Side-chain replacements in a minibinder against a peptidylprolyl isomerase

Target: MIEGTGASPTVSDTVEVHYHGTLTDGTVFDSSVDRGATIKFGLGQVIKGWQEGLAMMKEGGKATLVIPSELAYGDNGSGGAVPPGATLKFEVELFKVNP

Starting binder, 94 residues: SMLAAMIRRLRVRVKQVLFLIQISKAPARAHREAVKFRRAADVFFRNKSKDELREALRRVRRAERALNRSEEDIDDLRELVRELRRFRRRVLRQ

Structure prediction before any mutation:
Amino acid sequence: MIEGTGASPTVSDTVEVHYHGTLTDGTVFDSSVDRGATIKFGLGQVIKGWQEGLAMMKEGGKATLVIPSELAYGDNGSGGAVPPGATLKFEVELFKVNP
Amino acid sequence: SMLAAMIRRLRVRVKQVLFLIQISKAPARAHREAVKFRRAADVFFRNKSKDELREALRRVRRAERALNRSEEDIDDLRELVRELRRFRRRVLRQ
């Protein structure tokens, strides 16, 4: 956890982040960091875990979000990368609020 | 090459959109169509054929329609559909 110094986003805001997603055993299943490109999305469009997690952050901060399987890929998993019932961990870095 | 760079860019965009659908409030149907889209896109990126791109487009449009029925609006998804159509029409056509 690294606390940022800038603004905290609200549900009406758009954010720009890097994410690094792992399974509970540390296996990486998806990573914007590995691809070298950030991603932007509106907080009002995402599931509650992401909304609440990002709303507690400030620009320049870094946090870990834990997403239970019910809010991720559930009992079906995702084609070998994410097994059924998997809890996902995301290291999230918040670059900009309303970039 | 220019083509290789364009395909790498599309691959990044596909992964970004799949992530956005995964974290969205999308209904179960949209998530299921997104999984089918991921599989079709993987086949397209491996083989780079026009028919496989057409199949990937079909799947992403079904995901888009499912999101629209639930009033979830993902701008990047609409942009990706346009990017894939443009790529098929202007780059992979006869």
């Amino acid at each position: 956890m690294i606390e940022g110094t800038g603004a905290s986003p609200t549900v009406s805001d758009t954010v720009e982040v890097h994410y690094h997603g792992t399974l509970t055993d540390g296996t990486v299943f998806d990573s914007s960091v590995d691809r070298g490109a950030t991603i932007k999305f509106g907080l009002g469009q995402v599931i509650k875990g992401w909304q609440e997690g990002l709303a507690m952050m400030k620009e320049g901060g870094k946090a870990t979000l834990v997403i239970p399987s019910e809010l991720a890929y559930g009992d079906n998993g995702s084609g070998g990368a994410v097994p059924p019932g998997a809890t996902l961990k995301f290291e999230v870095e918040l670059f900009k609020v309303n970039p | 090459s220019m083509l290789a760079a364009m395909i790498r860019r599309l691959r990044v965009r596909v992964k970004q959109v799949l992530f956005l659908i995964q974290i969205s409030k999308a209904p179960a149907r949209a998530h299921r169509e997104a999984v089918k889209f991921r599989r079709a896109a993987d086949v397209f990126f491996r083989n780079k054929s026009k028919d496989e791109l057409r199949e990937a487009l079909r799947r992403v449009r079904r995901a888009e329609r499912a999101l629209n029925r639930s009033e979830e609006d993902i701008d990047d998804l609409r942009e990706l559909v346009r990017e894939l159509r443009r790529f098929r029409r202007r780059v992979l056509r006869q």

The site is a hydrophobic pocket lined by target Tyr19, Ile39, Phe41, Val46, Trp50 and Phe90, with Arg35, Gln45 and Tyr73 around it. The binder's first helix lays Phe19, Leu20 and Ile23 against this lining. Effects on binding are predictions from a computed interface score, and the structures are likewise models, not measurements. Each step is compared with the parent, the best design so far.

Step 1 combines Lys15→Arg, Ile23→Phe and Ile74→Leu, and ranks lower than the starting parent. No reliable binding mode emerges. In the parent, Lys15 rests on target Arg35, loop residue Ile74 grazes Gln45, and Ile23 fits against Phe41, Val46 and Trp50. A phenyl ring may crowd that last spot, but the replacements are not separated.

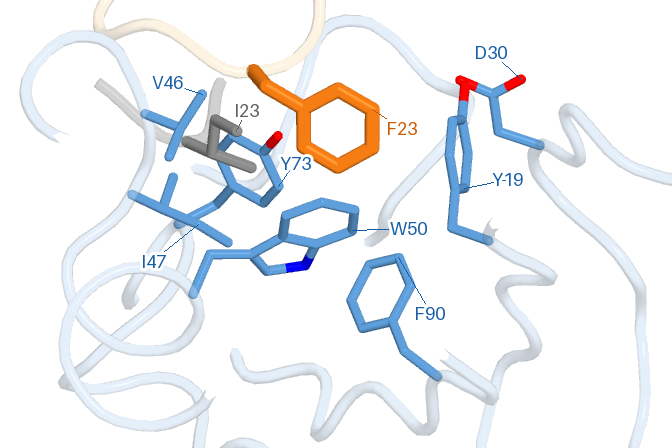
Binder Ile23→Phe near target Val46, Ile47 and Trp50, with the old side chain gray, the new one orange and target residues blue. The close-ups each come from a single predicted structure, whose polar contacts are dashed; the discussion ignores those that don't recur across predictions.

Step 2, Gln16→Glu, Gln22→Leu and Asp73→Asn, is superior by the score and becomes the parent. In the first helix, Leu22 keeps the contact with target Tyr73 and adds Ala72, plausibly suiting these nonpolar surfaces better than an amide. Glu16 stays on target Ile39 but loses the hydrogen bond to the Thr38 backbone. Loop residue 73 keeps its backbone bond to target Gln45. Credit belongs to the set.

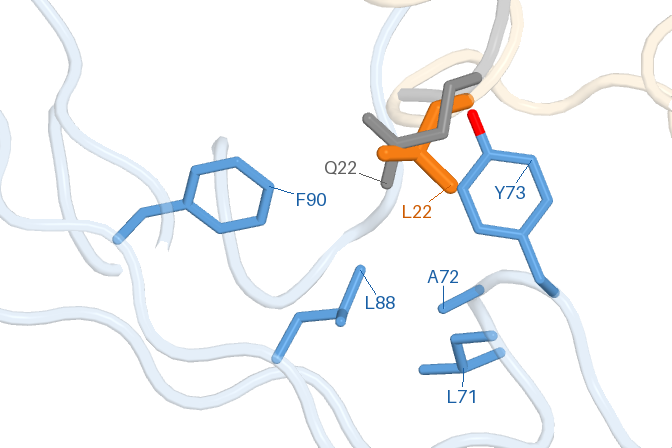
Binder Gln22→Leu beside target Ala72, Tyr73 and Leu88.

Step 3, Phe19→Tyr, ranks far lower and is dropped. The parent's ring sits among target Tyr19, Ile39, Phe41, Trp50 and Phe90, whereas the variant has no dependable placement. The pocket probably lacks room or a suitable partner for the added hydroxyl.

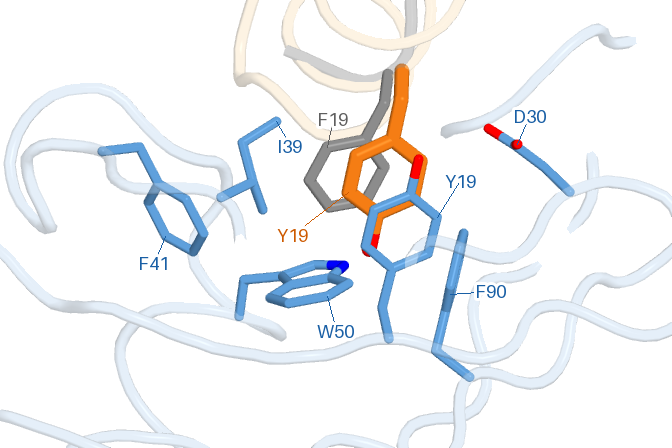
Binder Phe19→Tyr laid onto the parent's pose, among target Tyr19, Ile39, Phe41, Trp50 and Phe90.

Step 4 makes Leu20→Lys, Ile23→Gln and Arg38→Ala. It is far inferior by the score, and the parent stays. The complex becomes uncertain. Polar groups replace hydrophobic ones that covered target Ile39, Phe41, Val46 and Trp50, a likely cost, while the second helix gives up the arginine that bonded to target Ser78.

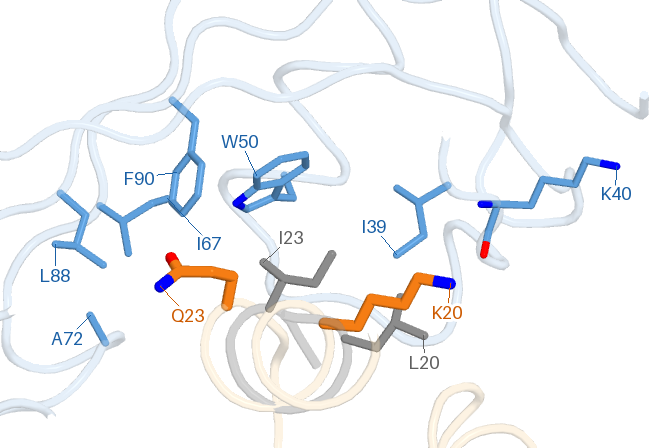
Binder Ile23→Gln and Leu20→Lys laid onto the parent's pose, near target Ile39, Lys40 and Trp50.

Step 5, Phe19→Tyr with Ser24→Asn and Arg38→Met, also ranks far lower and is discarded. The model cannot place it with confidence. Loop residue Ser24 only brushed target residues 45 to 47, and methionine cannot reproduce the Arg38 bond to target Ser78. The tyrosine could account for the result, given step 3.

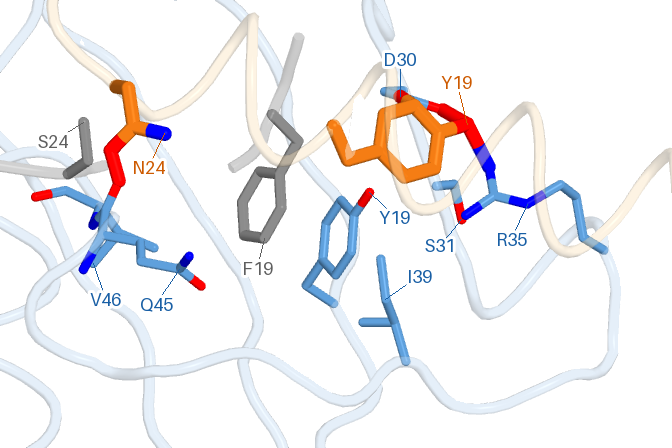
Binder Phe19→Tyr and Ser24→Asn with target Tyr19, Ile39, Gln45 and Val46.

In step 6, Lys15→Arg, Phe19→Ile and Arg39→Phe rank far below the parent, which stands. No convincing complex forms. Isoleucine may fill the aromatic pocket poorly, but the Lys15 contact with target Arg35 and the second-helix Arg39 bond to the target Asn76 backbone are also at stake.

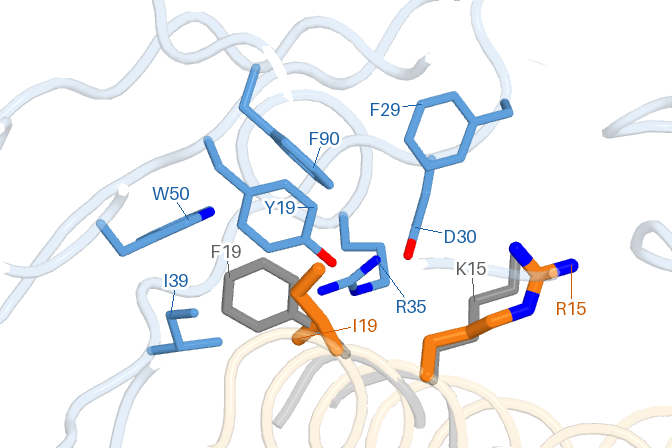
Binder Phe19→Ile and Lys15→Arg near target Tyr19, Arg35, Trp50 and Phe90.

Step 7, Ile21→Phe and Val43→Ala, ranks higher and is carried forward. These positions, in the first and second helices, have no lasting target contact before or after, and binder Arg38 loses its bond to target Ser78. The contacts do not explain the gain.

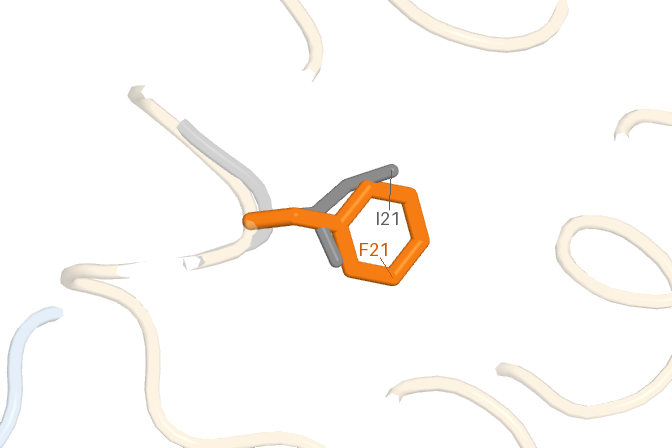
Binder Ile21→Phe, with no target residue close enough to draw.

Step 8, Ser70→Trp, is far inferior by the score and is not kept. Neither side chain at this loop position engages the target. Yet binder Arg38 loses a hydrogen bond to target Tyr73, and Arg39 loses those to the Asn76 and Gly77 backbones, suggesting that the bulky ring disturbs the binder's seating indirectly.

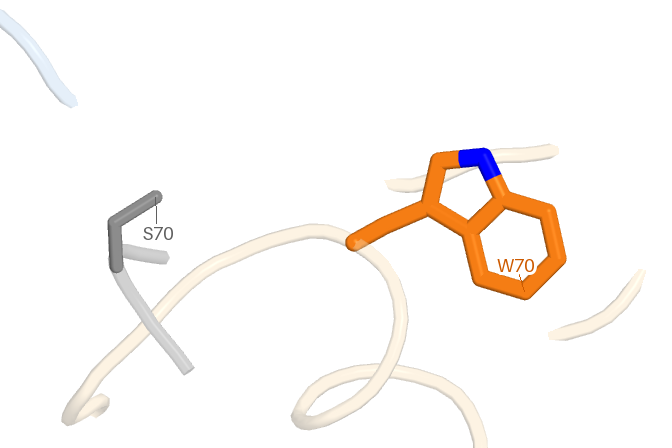
Binder Ser70→Trp, with the old binder laid onto the new pose and no target residue nearby.

With Arg39→Thr, step 9 ranks lower, leaving the parent in place. Arginine bonds to the target Asn76 and Gly77 backbones and leans on Ser78, a loop that threonine seems too short to reach. Binder Arg38 regains its Ser78 bond and Leu22 trades target Leu88 for Phe90, apparently without compensating.

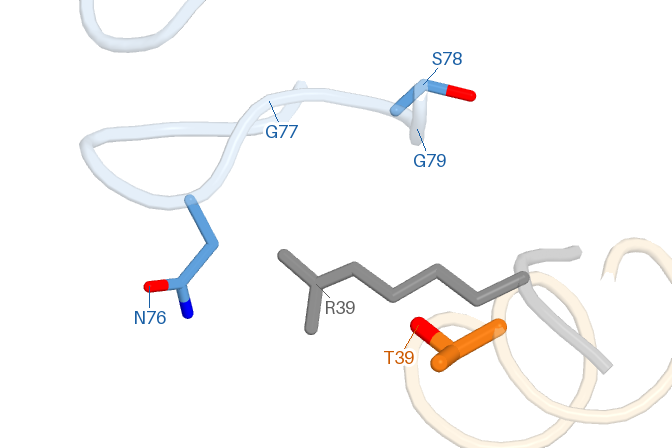
Binder Arg39→Thr beside target Asn76, Gly77, Ser78 and Gly79.

Step 10, Ile23→Val, Ser24→Leu and Lys25→Ala, ranks far lower and is set aside. Its position on the target is unresolved. In the parent, this end of the first helix and the following loop bond backbone to backbone with target Ile47 and Gln45, and Lys25 also bonds to Gly44. Shortening residues 23 and 25 may remove packing that supports those bonds.

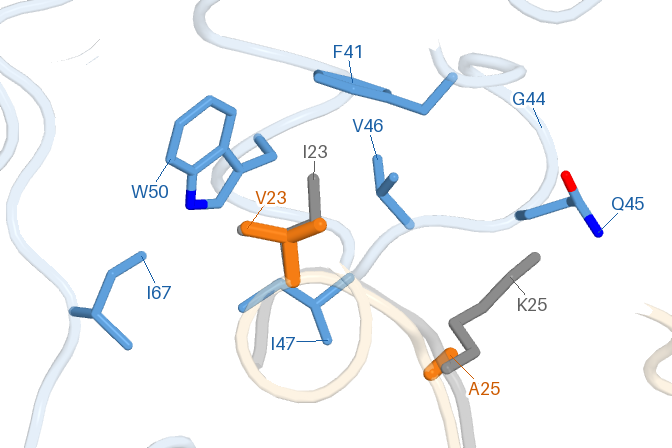
Binder Ile23→Val and Lys25→Ala near target Gly44, Gln45, Val46, Ile47 and Trp50.

Step 11, Arg88→Ile, is superior by the score and gives a new parent. This fourth-helix position stays clear of the target, but the binder shifts. Lys15 gains hydrogen bonds to target Tyr19 and Ser32, and Leu22 gains one to Tyr73. Binder Val12, Phe19 and Leu20 lose contact with target Arg35, Phe41 and Ile39, respectively. The benefit appears indirect.

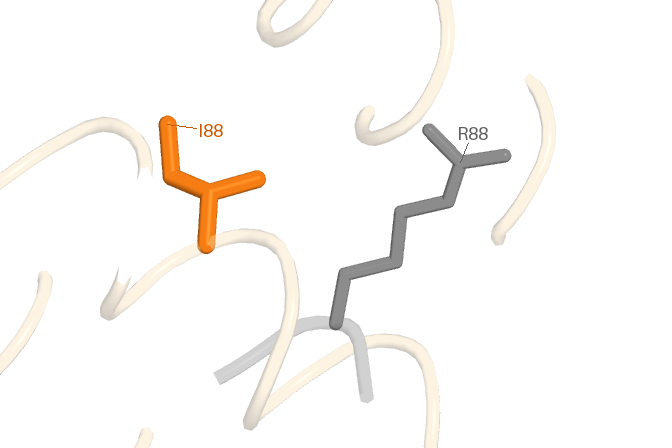
Binder Arg88→Ile, with the old binder laid onto the new pose and no target residue nearby.

Asn73→Leu in step 12 ranks far lower and is dropped. The parent's asparagine only skims target Gly44 and Gln45, yet the variant has no trustworthy binding mode. So light a contact explains little; asparagine, like the original aspartate, may help shape the binder's loop.

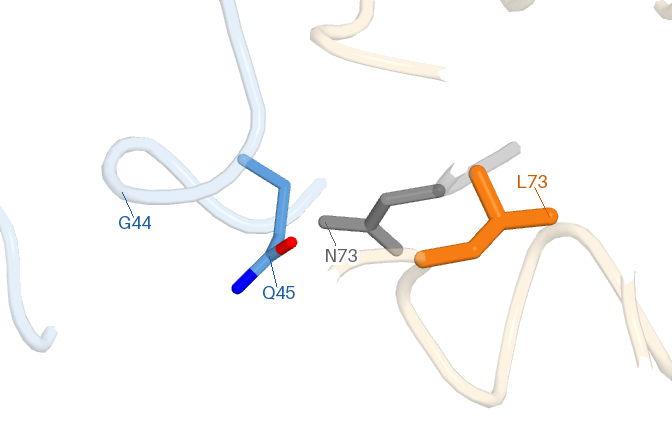
Binder Asn73→Leu near target Gly44 and Gln45.

Step 13, Val12→Phe, is about level by the score, so the parent is retained. This first-helix valine grazes target Asp34, while the larger ring reaches Ala37. Binder Lys15 loses its backbone bond to target Tyr19, which may offset the added packing.

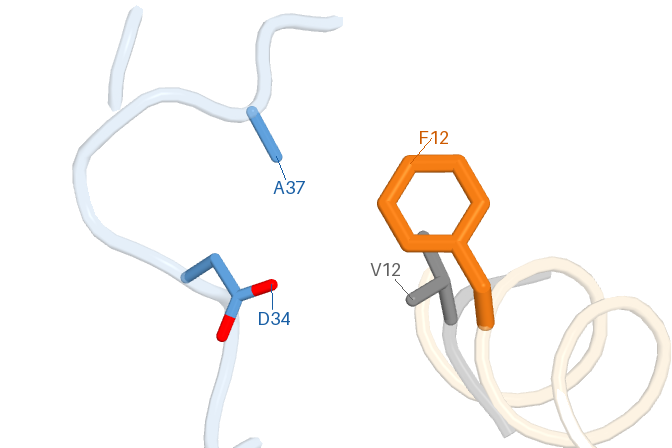
Binder Val12→Phe near target Asp34 and Ala37.

Step 14, His31→Lys, ranks higher and becomes the parent. The second-helix histidine lay against target Tyr73 and bonded to Ser78; lysine merely brushes Leu71. The binder shifts, losing the hydrogen bonds gained in step 11, while Val12 and Lys15 settle on target Arg35 and Leu22 on Ala72. Removing the ring may let the first helix seat better.

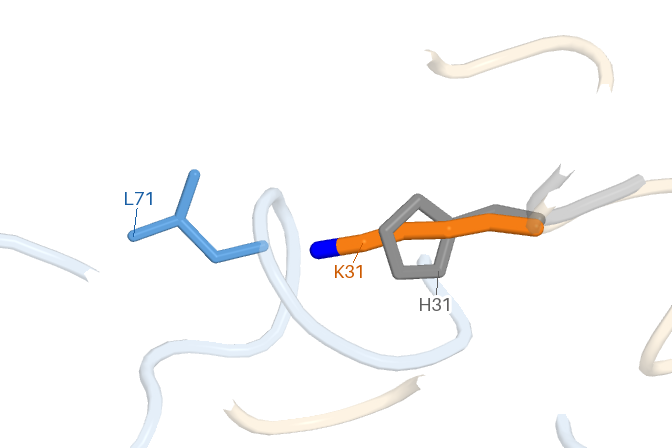
Binder His31→Lys near target Leu71, with the old binder laid onto the new pose.

Step 15, Leu22→Glu, is inferior by the score and is not kept. Glutamate retains the contacts with target Ala72, Tyr73 and Leu88 and even hydrogen bonds to Tyr73. Partly burying a charge on this nonpolar patch probably costs more than the bond returns.

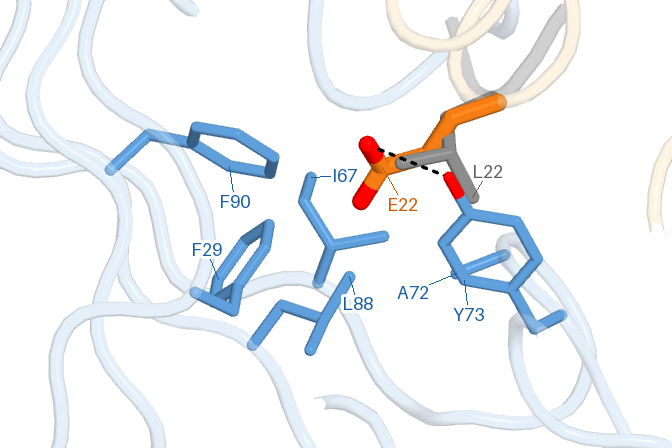
Binder Leu22→Glu among target Ala72, Tyr73, Leu88 and Phe90.

In step 16, Lys25→Tyr ranks lower, and lysine stays. Tyrosine keeps target Val46, adds Ile47 and bonds to the Lys48 backbone, but the hydrogen bonds to Gly44 and Gln45 disappear. The original pairing with this stretch of target backbone seems more valuable.

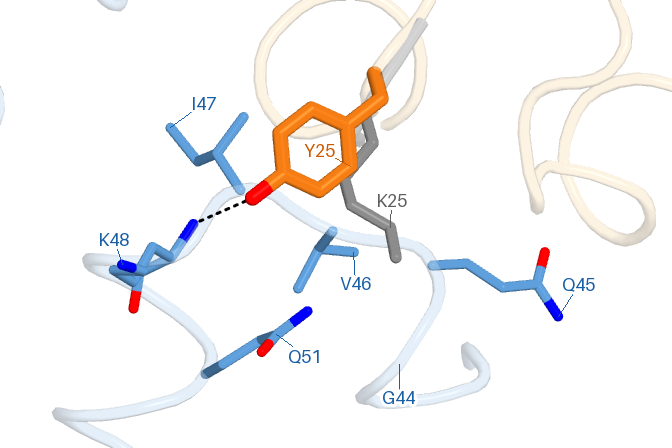
Binder Lys25→Tyr along target Gly44, Gln45, Val46, Ile47 and Lys48.

Step 17, Glu16→Tyr, Arg38→Ala and Arg39→Tyr, is inferior by the score and is discarded. Binder Tyr16 spreads from target Ile39 onto Tyr19, Ser32, Arg35 and Thr38, and bonds to the Ala37 backbone. Binder Tyr39 firms up a faint contact with target Ser78 and Gly79, while Ala38 loses the arginine's light touch. The broader contacts do not explain the decline.

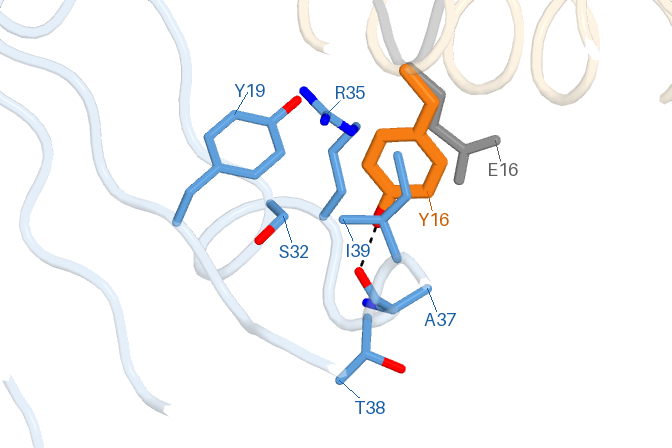
Binder Glu16→Tyr among target Tyr19, Ser32, Arg35, Ala37, Thr38 and Ile39.

Step 18, Lys15→Phe and Leu77→Ile, ranks far lower, so the parent stands. Residue 15 still rests on target Arg35, and residue 77, in the fourth helix, still grazes Gln45. Binder Val12 leaves target Arg35, while Phe19 gains Phe41 and Leu22 gains Phe90. These modest changes leave the size of the drop unexplained.

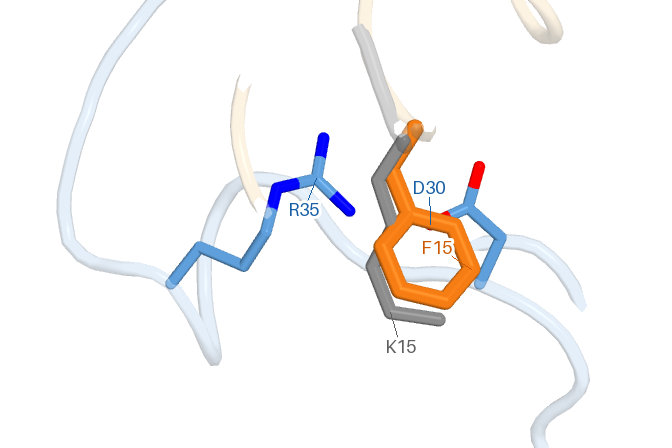
Binder Lys15→Phe beside target Asp30 and Arg35.

Step 19, Glu16→Asp, Lys31→Arg and Asp76→Glu, ranks lower and is not adopted. Binder Asp16 adds a salt bridge to target Arg35 and a bond to Tyr19, and Arg31 bonds to the Leu71 backbone. In the fourth helix, Glu76 gains target Phe41 but loses aspartate's side-chain bond to Gln45. That loss, or the cost of stripping water from charged groups, may outweigh the additions.

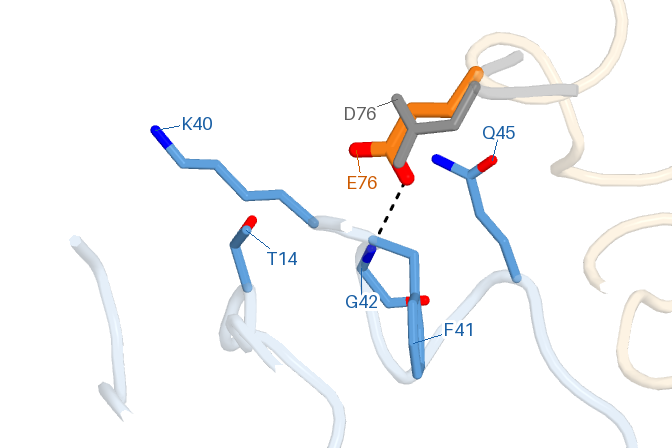
Binder Asp76→Glu near target Phe41, Gly42 and Gln45.

The best design is the parent from step 14, which ranks far higher than the start and has a confidently predicted interface. It carries Gln16→Glu, Ile21→Phe, Gln22→Leu, His31→Lys, Val43→Ala, Asp73→Asn and Arg88→Ile.

Final binder: SMLAAMIRRLRVRVKEVLFLFLISKAPARAKREAVKFRRAADAFFRNKSKDELREALRRVRRAERALNRSEENIDDLRELVRELRRFIRRVLRQ

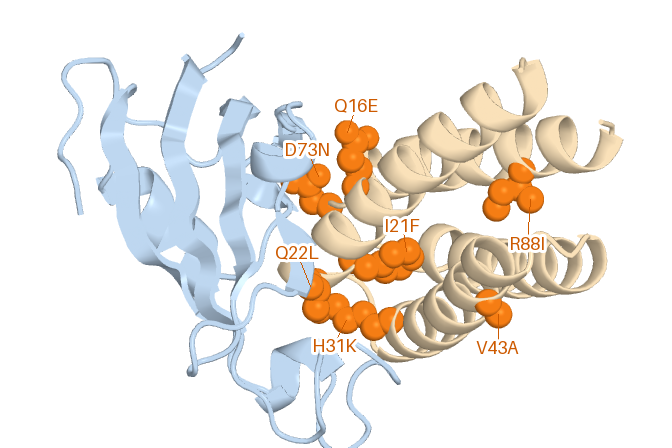
The final complex, with the target pale blue, the binder pale orange and side chains that differ from the start as orange spheres.

The predictions favor a hydrophobic first-helix face: Phe19 against target Tyr19, Ile39, Trp50 and Phe90; Leu20 on Phe41; Leu22 on Ala72, Tyr73 and Leu88; and Ile23 on Phe41, Val46 and Trp50. Around it, they favor backbone pairing from binder Ile23 and Lys25 to target Ile47 and Gln45, Asp76 bonded to target Gly42 and Gln45, and Lys15 lying along target Arg35. The case for binder residues 15, 20, 23 and 76 rests on combined replacements.

They disfavor a hydroxyl on the ring at binder position 19, a negative charge at 22, tyrosine at 25, threonine in place of the long Arg39, and large hydrophobic side chains at loop positions 70 and 73. Extra contacts alone do not ensure stronger predicted binding, and residues away from the target, such as Ile88, can matter, apparently by changing how the binder sits.